The target is a putative P27-family phage terminase small subunit from Alphaproteobacteria. The site considered here combines helices with short strands and loops, and presents a mixture of aromatic, aliphatic and acidic side chains.

Target sequence: MNKPRQPRYADIFRGDAEKEAEAKAVWHEVVGELDEKGLITETRLKIADRYARACAEYAVLYPIAASEGPVKTGPNGGDVFNFNWSACEKLNDRMAKFEDQLRLDLRHSDVSEKPAPANPTKADDYLD

The binder is a nanobody, which starts as: QVQLVESGGGLVQAGGSLRLSCAASGFTLSNYITAWFRRAPGKEREFVAAISSSLGRTFYTDSVKGRFTISRDHAKNTVSLQMNSLRPEDTAVYYCATIDEESKKVYWGQGTRVTVSA

Computed backbone of the complex, before any changes:
């Protein structure tokens, strides 16, 4: 099977080379894993793209938010929740959701073997 | 009603350690982001460390990374800042803050003074 076509991250992240590079790296890693497992579908590729974009946004925003902390001075001089911190928390939530939807495949680095239960008789026993 | 009380400040020699504590009453700390900020004489308040609400992720400014550890004790409803390898530049009043992500409101404690002598 030919490799699925990568989204045009250069166009999507025009002017932001760091986001472009991160999105490319994540997309290739995720789609490579899906391909090895024979799991490529249109739906999973759309999720992989959204995941790559979220990861790219997070990678650039996180150092800024981490250095600033969760509180900033607002326009009226009062203390408010830092928008950059809020955005990072929302990105983390979306990234975790996409990881679950792509399945745990990123958590199971060994695609050739299933997690073994304490009783190893089990792959053939999981008939639906 | 939200109330935060910091404790544990004091005088310590460079290289020493202190443990700050932030005790909450009127709410459960684990439902909020909790952060430590500090203000050194003549300087603006700066971020030190934070712990996120649900997952307990921790964050540190670069100058304290590896030396300070923020942690949460659910049973005591406290957040602590373990400060090791203290340096004179860590001298400041340290403030505990909680942040309600939904209302965007920030609640501060009164501060606790830390002085690190050479």
């Amino acid at each position: 099977m030919n490799k699925p076509r990568q989204p045009r991250y250069a166009d999507i992240f025009r002017g932001d080379a760091e986001k472009e590079a991160e999105a490319k790296a994540v997309w290739h890693e995720v789609v490579g894993e899906l391909d090895e497992k024979g799991l490529i579908t249109e739906t999973r590729l759309k999720i992989a793209d959204r995941y790559a974009r979220a990861c790219a946004e997070y990678a650039v925003l996180y150092p800024i938010a981490a250095s600033e902390g969760p509180v900033k001075t607002g326009p009226n001089g009062g203390d408010v929740f830092n928008f950059n911190w809020s955005a990072c928390e929302k990105l983390n939530d979306r990234m975790a959701k996409f990881e679950d939807q792509l399945r745990l495949d990123l958590r199971h680095s060994d695609v050739s073997e299933k997690p073994a239960p304490a009783n190893p008789t089990k792959a053939d026993d999981y008939l639906d | 009603q939200v109330q935060l009380v910091e404790s544990g400040g004091g005088l310590v020699q460079a290289g020493g350690s202190l443990r700050l504590s932030c005790a909450a009453s009127g709410f459960t700390l684990s439902n909020y982001i909790t952060a430590w900020f500090r203000r050194a004489p003549g300087k603006e308040r700066e971020f030190v460390a934070a712990i996120s609400s649900s997952l307990g992720r921790t964050f540190y400014t670069d100058s304290v990374k590896g030396r300070f550890t923020i942690s949460r004790d659910h049973a005591k409803n406290t957040v602590s800042l373990q400060m090791n390898s203290l340096r004179p530049e860590d001298t400041a009043v340290y403030y505990c803050a909680t942040i309600d992500e939904e209302s965007k409101k920030v609640y501060w404690g009164q501060g606790t003074r830390v002085t690190v002598s050479a």

Residues are numbered sequentially along each chain, not by an antibody scheme. All structures and outcomes here come from a computational model, so they are plausible predictions that no experiment has checked. Each round alters the working design, meaning the best design so far.

Problem: The starting nanobody has no reliable placement on the target. What do Ser53Ala and Thr58Ile, both in its CDR2 loop, do?

Solution: Predicted binding is essentially unchanged. Removing these hydroxyl groups leaves the placement uncertain, and neither substitution is kept.

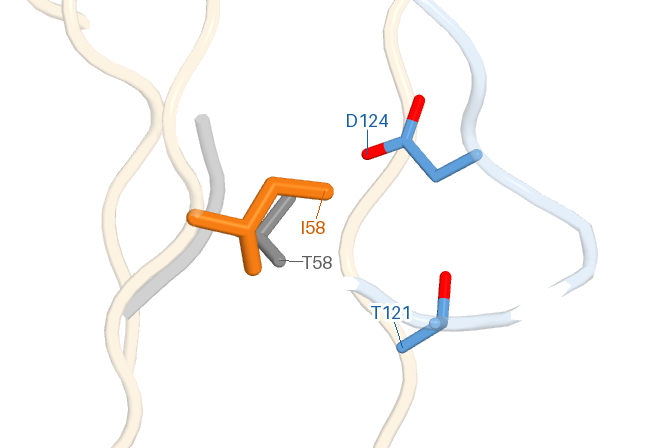
Thr58Ile is overlaid near target Thr121 and Asp124, with the old side chain gray, the new one orange and target residues blue. Each close-up shows one of several predicted models, with close polar atoms joined by dashes; some don't hold up in repeat predictions, and the text doesn't count them.

Problem: What follows from Ser54Gly and Arg57Tyr in CDR2, together with the charge reversal Lys104Glu in CDR3?

Solution: The set is predicted to leave binding about where it was. No trustworthy contacts emerge, and the starting sequence stays.

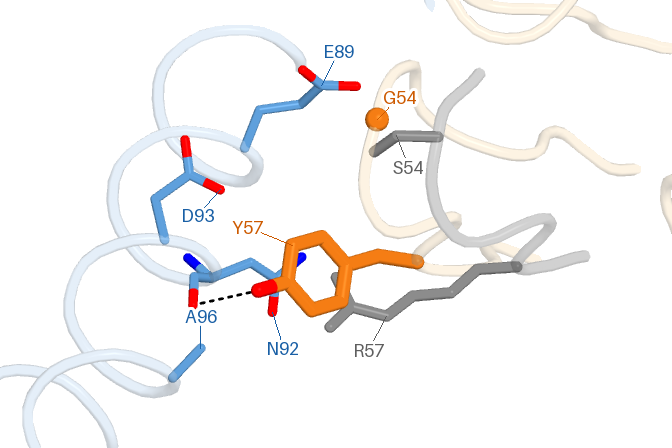
Arg57Tyr and Ser54Gly are shown with target Glu89, Asn92, Asp93 and Ala96.

Problem: Ile99Val shortens a CDR3 side chain by one carbon. Does it matter?

Solution: It makes little difference to predicted binding and is dropped. With no settled interface, this says little about what the position prefers.

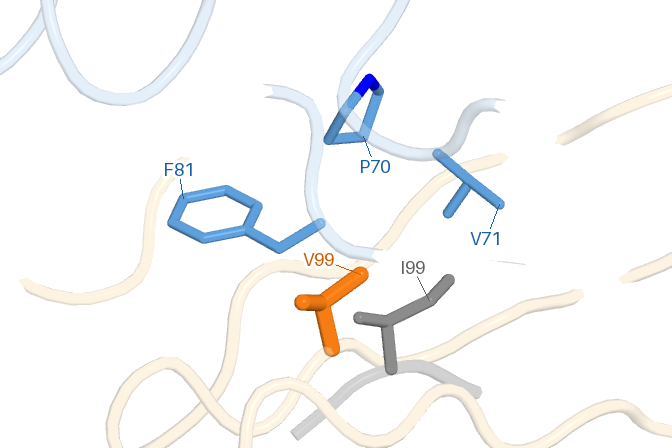
Ile99Val is shown with target Pro70, Val71 and Phe81.

Problem: What happens when Glu101Ala removes a negative charge from CDR3?

Solution: Expected binding stays level, and the nanobody still lacks a definite position. Glutamate remains.

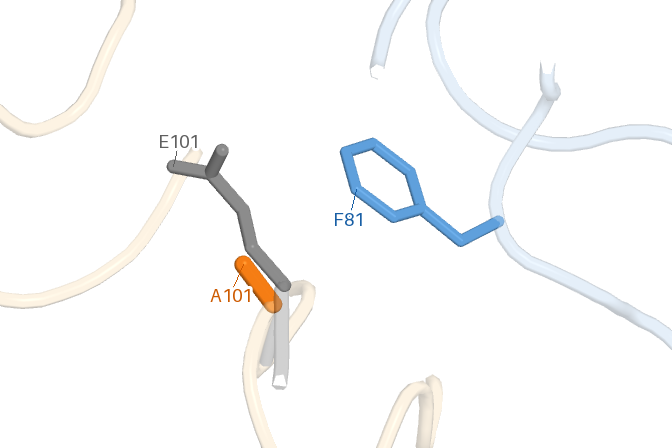
Glu101Ala is overlaid beside target Phe81.

Problem: How does a larger hydrophobic replacement, Glu101Ile, fare?

Solution: It too is predicted to be neutral for binding and is set aside. Losing this charge is apparently not enough to establish an interface.

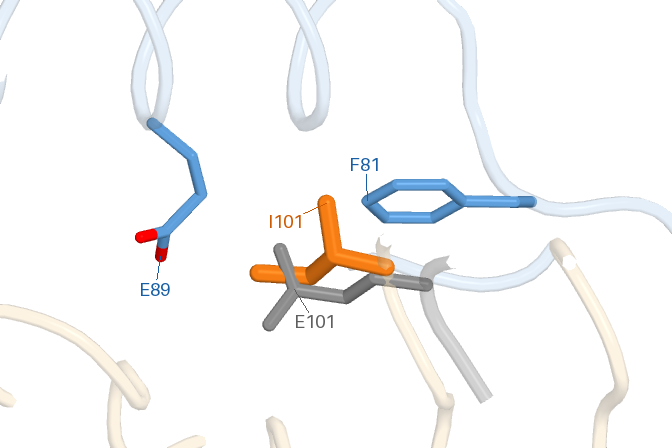
Glu101Ile is shown with target Phe81 and Glu89.

Problem: Arg57Trp and Thr58Ile in CDR2 accompany Val106Ile in CDR3, all at positions without dependable contacts. What is the effect?

Solution: The trio is predicted to boost binding and becomes the working design. The nanobody now has a defined pose. Its Trp57 lies against target Asn92, Ala96, Leu106, His108 and Ser109 and hydrogen-bonds to Asp93, while its Ile58 makes a backbone hydrogen bond to target Ser112. Binder Ile106 meets target Val71, Asp79 and Val80. Added nonpolar surface on both loops may anchor the complex, though no single substitution can be credited.

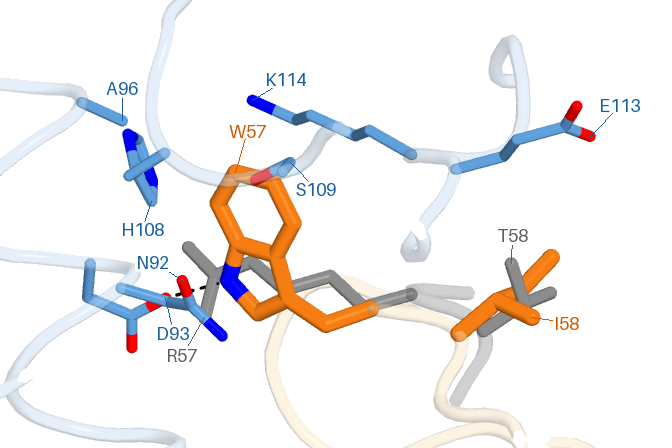
Arg57Trp and Thr58Ile are overlaid near target Asn92, Asp93, Ala96, His108 and Ser109.

Problem: Ala50 in CDR2 rests against target Pro70 and Trp85. What does Ala50Met do?

Solution: Methionine is predicted to diminish binding, so alanine stays. The pose becomes uncertain, probably because a long side chain has too little room against those rings.

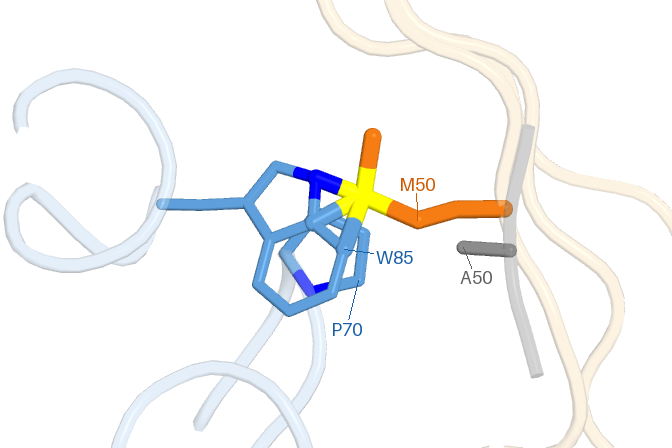
Ala50Met is shown with target Pro70 and Trp85.

Problem: Ile33 in CDR1 touches target Pro70, Phe81 and Trp85, while binder Ser53 and Ser54 graze target Glu89 and Asp93, respectively. What comes of Ile33Leu, Ser53Ala and Ser54Asp?

Solution: Modelled binding holds steady, and the working design is unchanged. Leu33 keeps Pro70 and Trp85 but loses Phe81, and neither Ala53 nor Asp54 makes a lasting contact. Elsewhere, binder Ala35 gains target Pro70 and binder Trp57 loses target Ser109. The serines seem to contribute little.

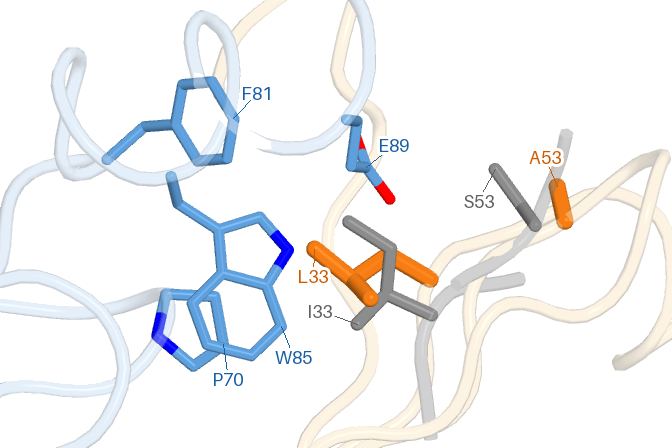
Ile33Leu and Ser53Ala are shown with target Pro70, Phe81, Trp85 and Glu89.

Problem: Ile33Leu is now paired with Ile106Leu. Binder Ile33 has the same partners as before, and Ile106 touches target Val71, Asp79 and Val80. How do the isomers compare?

Solution: The pair is predicted to diminish binding sharply and is discarded. No reliable pose survives. Since Leu33 is tolerated in the previous round, suspicion falls on Leu106, whose different branching may fit the target strands poorly, although a combined effect is possible.

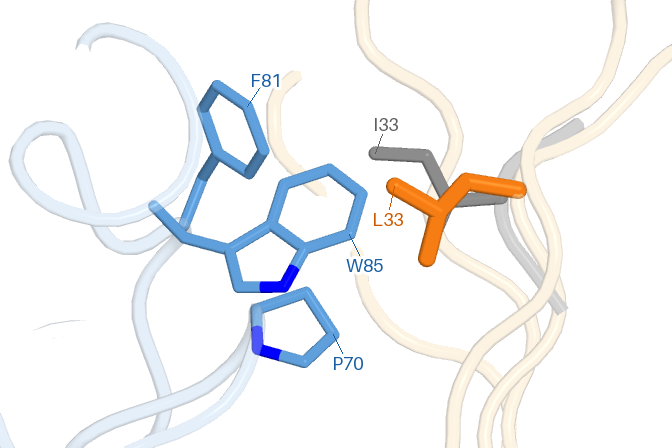
Ile33Leu is laid onto the earlier pose beside target Pro70, Phe81 and Trp85.

Problem: Phe59 in CDR2 contacts target Tyr62, Trp85 and Cys88. What is the result of Phe59Val?

Solution: Valine is predicted to boost binding and is carried forward. The pose shifts, setting Val59 against target Ala66 and Trp85. Binder Trp57 leaves target Ser109 and gains Tyr62 and Trp85, and binder Ala35 reaches target Pro70. The smaller residue plausibly makes room for the tryptophan among the target's aromatic rings.

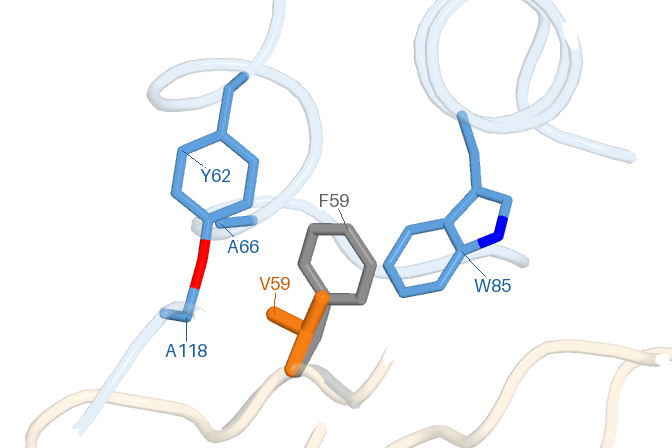
Phe59Val is overlaid near target Tyr62, Ala66 and Trp85.

Problem: Ala35 in CDR1 touches target Pro70. Binder Trp57 now hydrogen-bonds to target Tyr58 and lies against Tyr62, Trp85, Cys88, Glu89 and Asn92. What do Ala35Ile and Trp57Asn do?

Solution: Together they are predicted to diminish binding greatly, and both are rejected. The nanobody can no longer be placed with confidence. Asparagine probably cannot cover the surface that tryptophan does, and isoleucine may crowd Pro70. Either could be responsible.

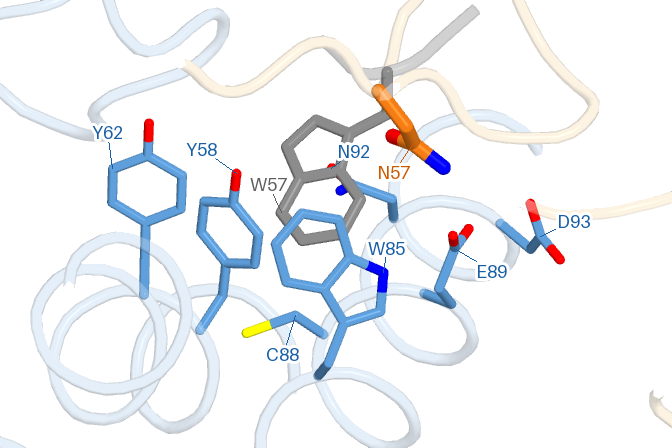
Trp57Asn is laid onto the earlier pose among target Tyr58, Tyr62, Trp85, Cys88, Glu89 and Asn92.

Problem: Ser52 in CDR2 only brushes target Glu89. How does Ser52His fare?

Solution: Predicted binding diminishes, so serine is retained. His52 both hydrogen-bonds to Glu89 and presses against it, but the pose moves and binder Glu101 loses its packing there. Accommodating the ring may cost more than the new bond returns.

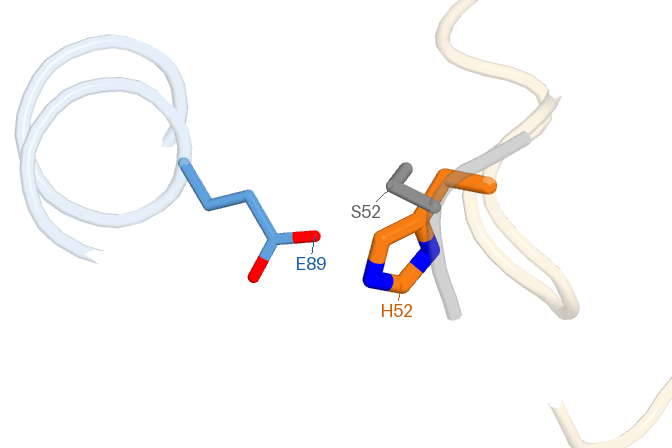
Ser52His is shown with target Glu89.

Problem: Binder Ile58 by now has no persistent contact, whereas Ile99 sits against target Pro70, Val71 and Phe81. What follows from Ile58Met and Ile99Trp?

Solution: This round is predicted to diminish binding severely and is not kept. Met58 finds no steady partner, and Trp99 retains only Phe81. In the shifted pose, binder Glu101 also parts from target Phe81 and Glu89. The likeliest explanation is that tryptophan is too bulky for the spot that isoleucine fills.

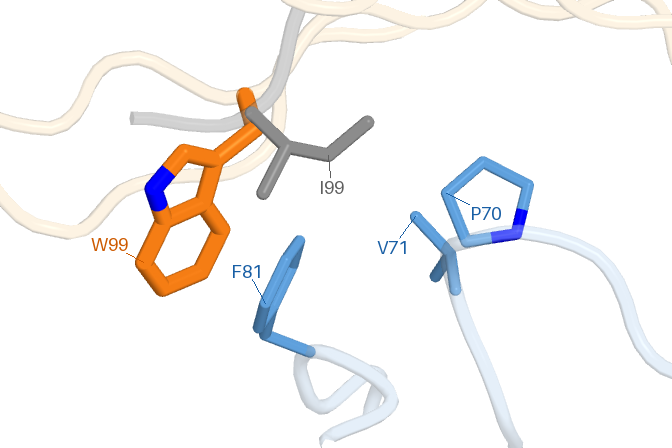
Ile99Trp is shown with target Pro70, Val71 and Phe81.

Problem: Ile106Asn places a polar side chain of similar size where the binder meets target Val71, Asp79 and Val80. What happens?

Solution: On its own, this substitution is predicted to diminish binding steeply, so Ile106 stays. The defined pose is lost. An amide is presumably a poor partner for the valines, since burying it sacrifices hydrogen bonds to water.

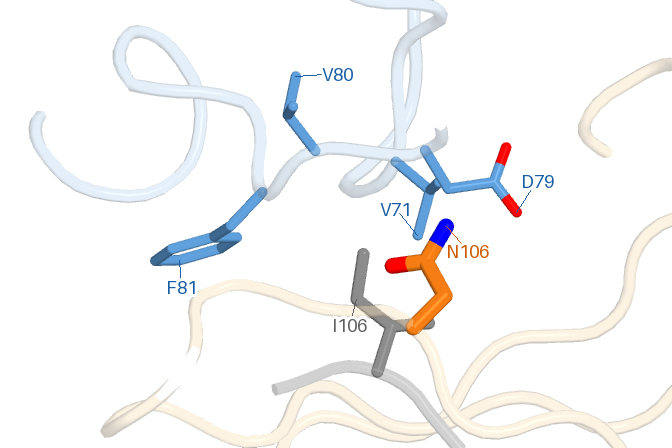
Ile106Asn is laid onto the earlier pose beside target Val71, Asp79, Val80 and Phe81.

Problem: Thr34 in CDR1 has no consistent target contact, and Leu55 in CDR2 touches target Asn92 and Asp93. What do Thr34Ser and Leu55Lys bring?

Solution: They are predicted to boost binding, and both enter the working design. Ser34 still has no steady partner, while Lys55 rests against Asp93. As the pose adjusts, binder Trp57 adds packing against target Tyr58, and binder Glu101 stops packing against target Glu89. Lysine may suit this acidic helix better than leucine, but no salt bridge appears, and an indirect effect of Ser34 cannot be excluded.

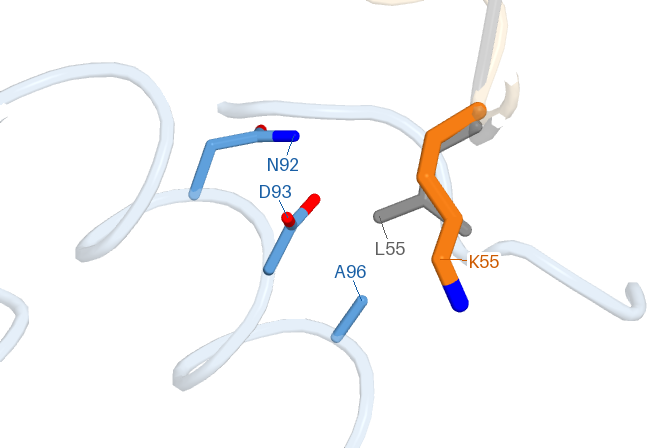
Leu55Lys is shown with target Asn92, Asp93 and Ala96.

Problem: Binder Ala50 touches target Pro70 and Trp85, binder Ile99 touches Pro70, Val71 and Phe81, and binder Lys104 touches Phe81. What is the effect of Ala50Lys, Ile99Val and Lys104Leu?

Solution: Binding is predicted to diminish drastically, and the set is dropped. No dependable pose remains. Lysine at position 50 is a natural suspect, being charged and, like methionine, long, but the CDR3 substitutions may also weaken the packing.

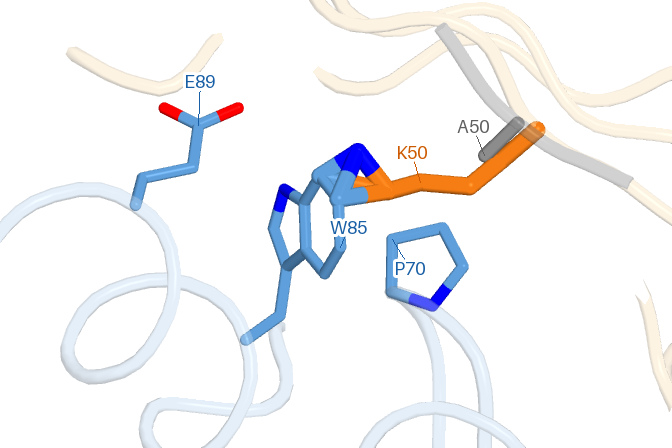
Ala50Lys is shown with target Pro70, Trp85 and Glu89.

Problem: Binder Ser53 skims target Glu89, Trp57 spans the helical patch around target Tyr58 and Trp85, and Ile99 covers target Pro70, Val71 and Phe81. How do Ser53Ala, Trp57Arg and Ile99Val fare?

Solution: The combination is predicted to diminish binding and is not adopted. In an altered pose, Arg57 forms a salt bridge with target Glu89 and touches Asn92 and Asp110, but lacks tryptophan's aromatic partners. Val99 reaches only Phe81, and Ala53 has no stable contact. The salt bridge apparently cannot repay the packing lost across both loops.

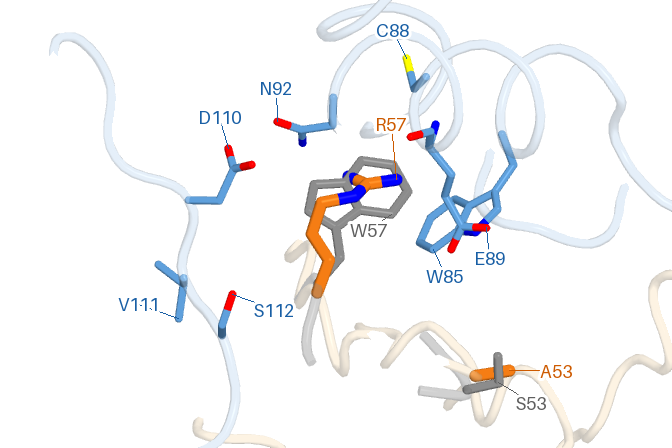
Trp57Arg and Ser53Ala are overlaid near target Trp85, Glu89, Asn92 and Asp110.

Problem: Binder Ile33 lies against target Pro70, Phe81 and Trp85, and binder Trp57 hydrogen-bonds to target Tyr58 within the helical patch. What do Ile33Lys and Trp57Phe do?

Solution: They are predicted to diminish binding, so the working design stands. Lys33 keeps Trp85 and forms a salt bridge with target Glu89, but gives up Pro70 and Phe81. Phe57 preserves much of the packing, though not target Tyr62 or the hydrogen bond. Binder Ile106 trades target Val80 for Phe81, and framework Phe37 and Trp108 lose target Pro70 and Val71, respectively. Again a charge pair seems not to offset lost packing, though the two substitutions cannot be separated.

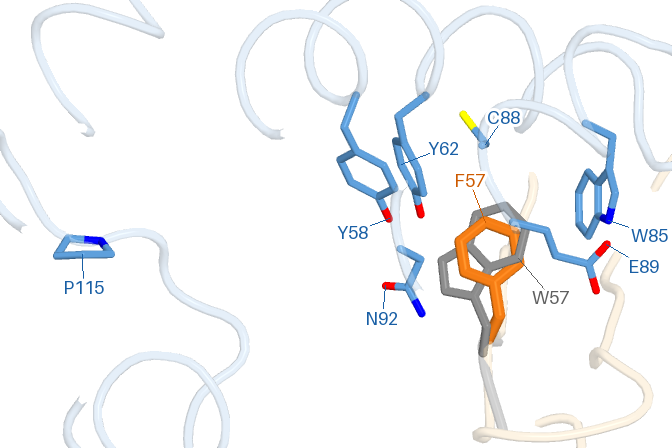
Trp57Phe is shown with target Tyr58, Tyr62, Trp85, Cys88, Glu89 and Asn92.

The best design overall carries Thr34Ser, Leu55Lys, Arg57Trp, Thr58Ile, Phe59Val and Val106Ile. It is predicted to bind far better than the starting nanobody, with moderate confidence in the modelled interface.

Final sequence: QVQLVESGGGLVQAGGSLRLSCAASGFTLSNYISAWFRRAPGKEREFVAAISSSKGWIVYTDSVKGRFTISRDHAKNTVSLQMNSLRPEDTAVYYCATIDEESKKIYWGQGTRVTVSA

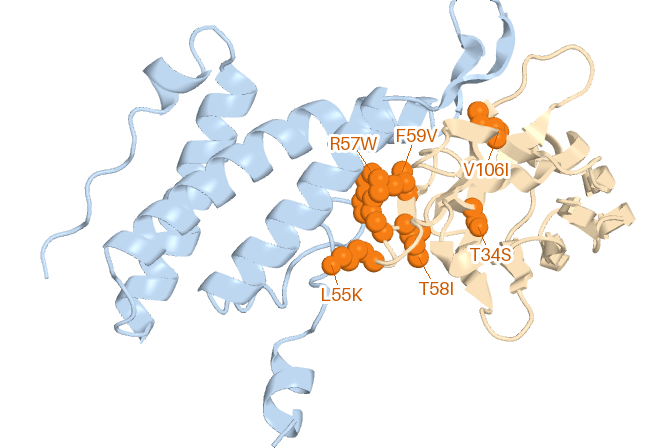
The whole final complex is shown with the target pale blue, the binder pale orange and the side chains that differ from the start as orange spheres.

The predictions favor a binder that covers target Pro70, Val71, Phe81 and Trp85 with closely fitted nonpolar side chains. That means isoleucine at binder positions 33, 99 and 106, although leucine appears tolerable at 33, and a small residue such as alanine at 50 and probably 35. The nanobody framework takes part too: Phe37 and Phe47 lie against target Pro70, while Arg45 forms a salt bridge and Trp108 a hydrogen bond with target Asp79.

On the target's helices, the predictions favor tryptophan at binder position 57, which offers broad packing and a hydrogen bond to target Tyr58, with a compact valine nearby at 59. At the acidic edge they favor a small serine at 52, which ends up hydrogen-bonded to target Glu89, and possibly lysine at 55 beside target Asp93.

They disfavor extra bulk at binder positions 50 and 52, and probably at 99, as well as asparagine and probably leucine at 106. They also argue against accepting a new salt bridge or hydrogen bond at the expense of existing packing.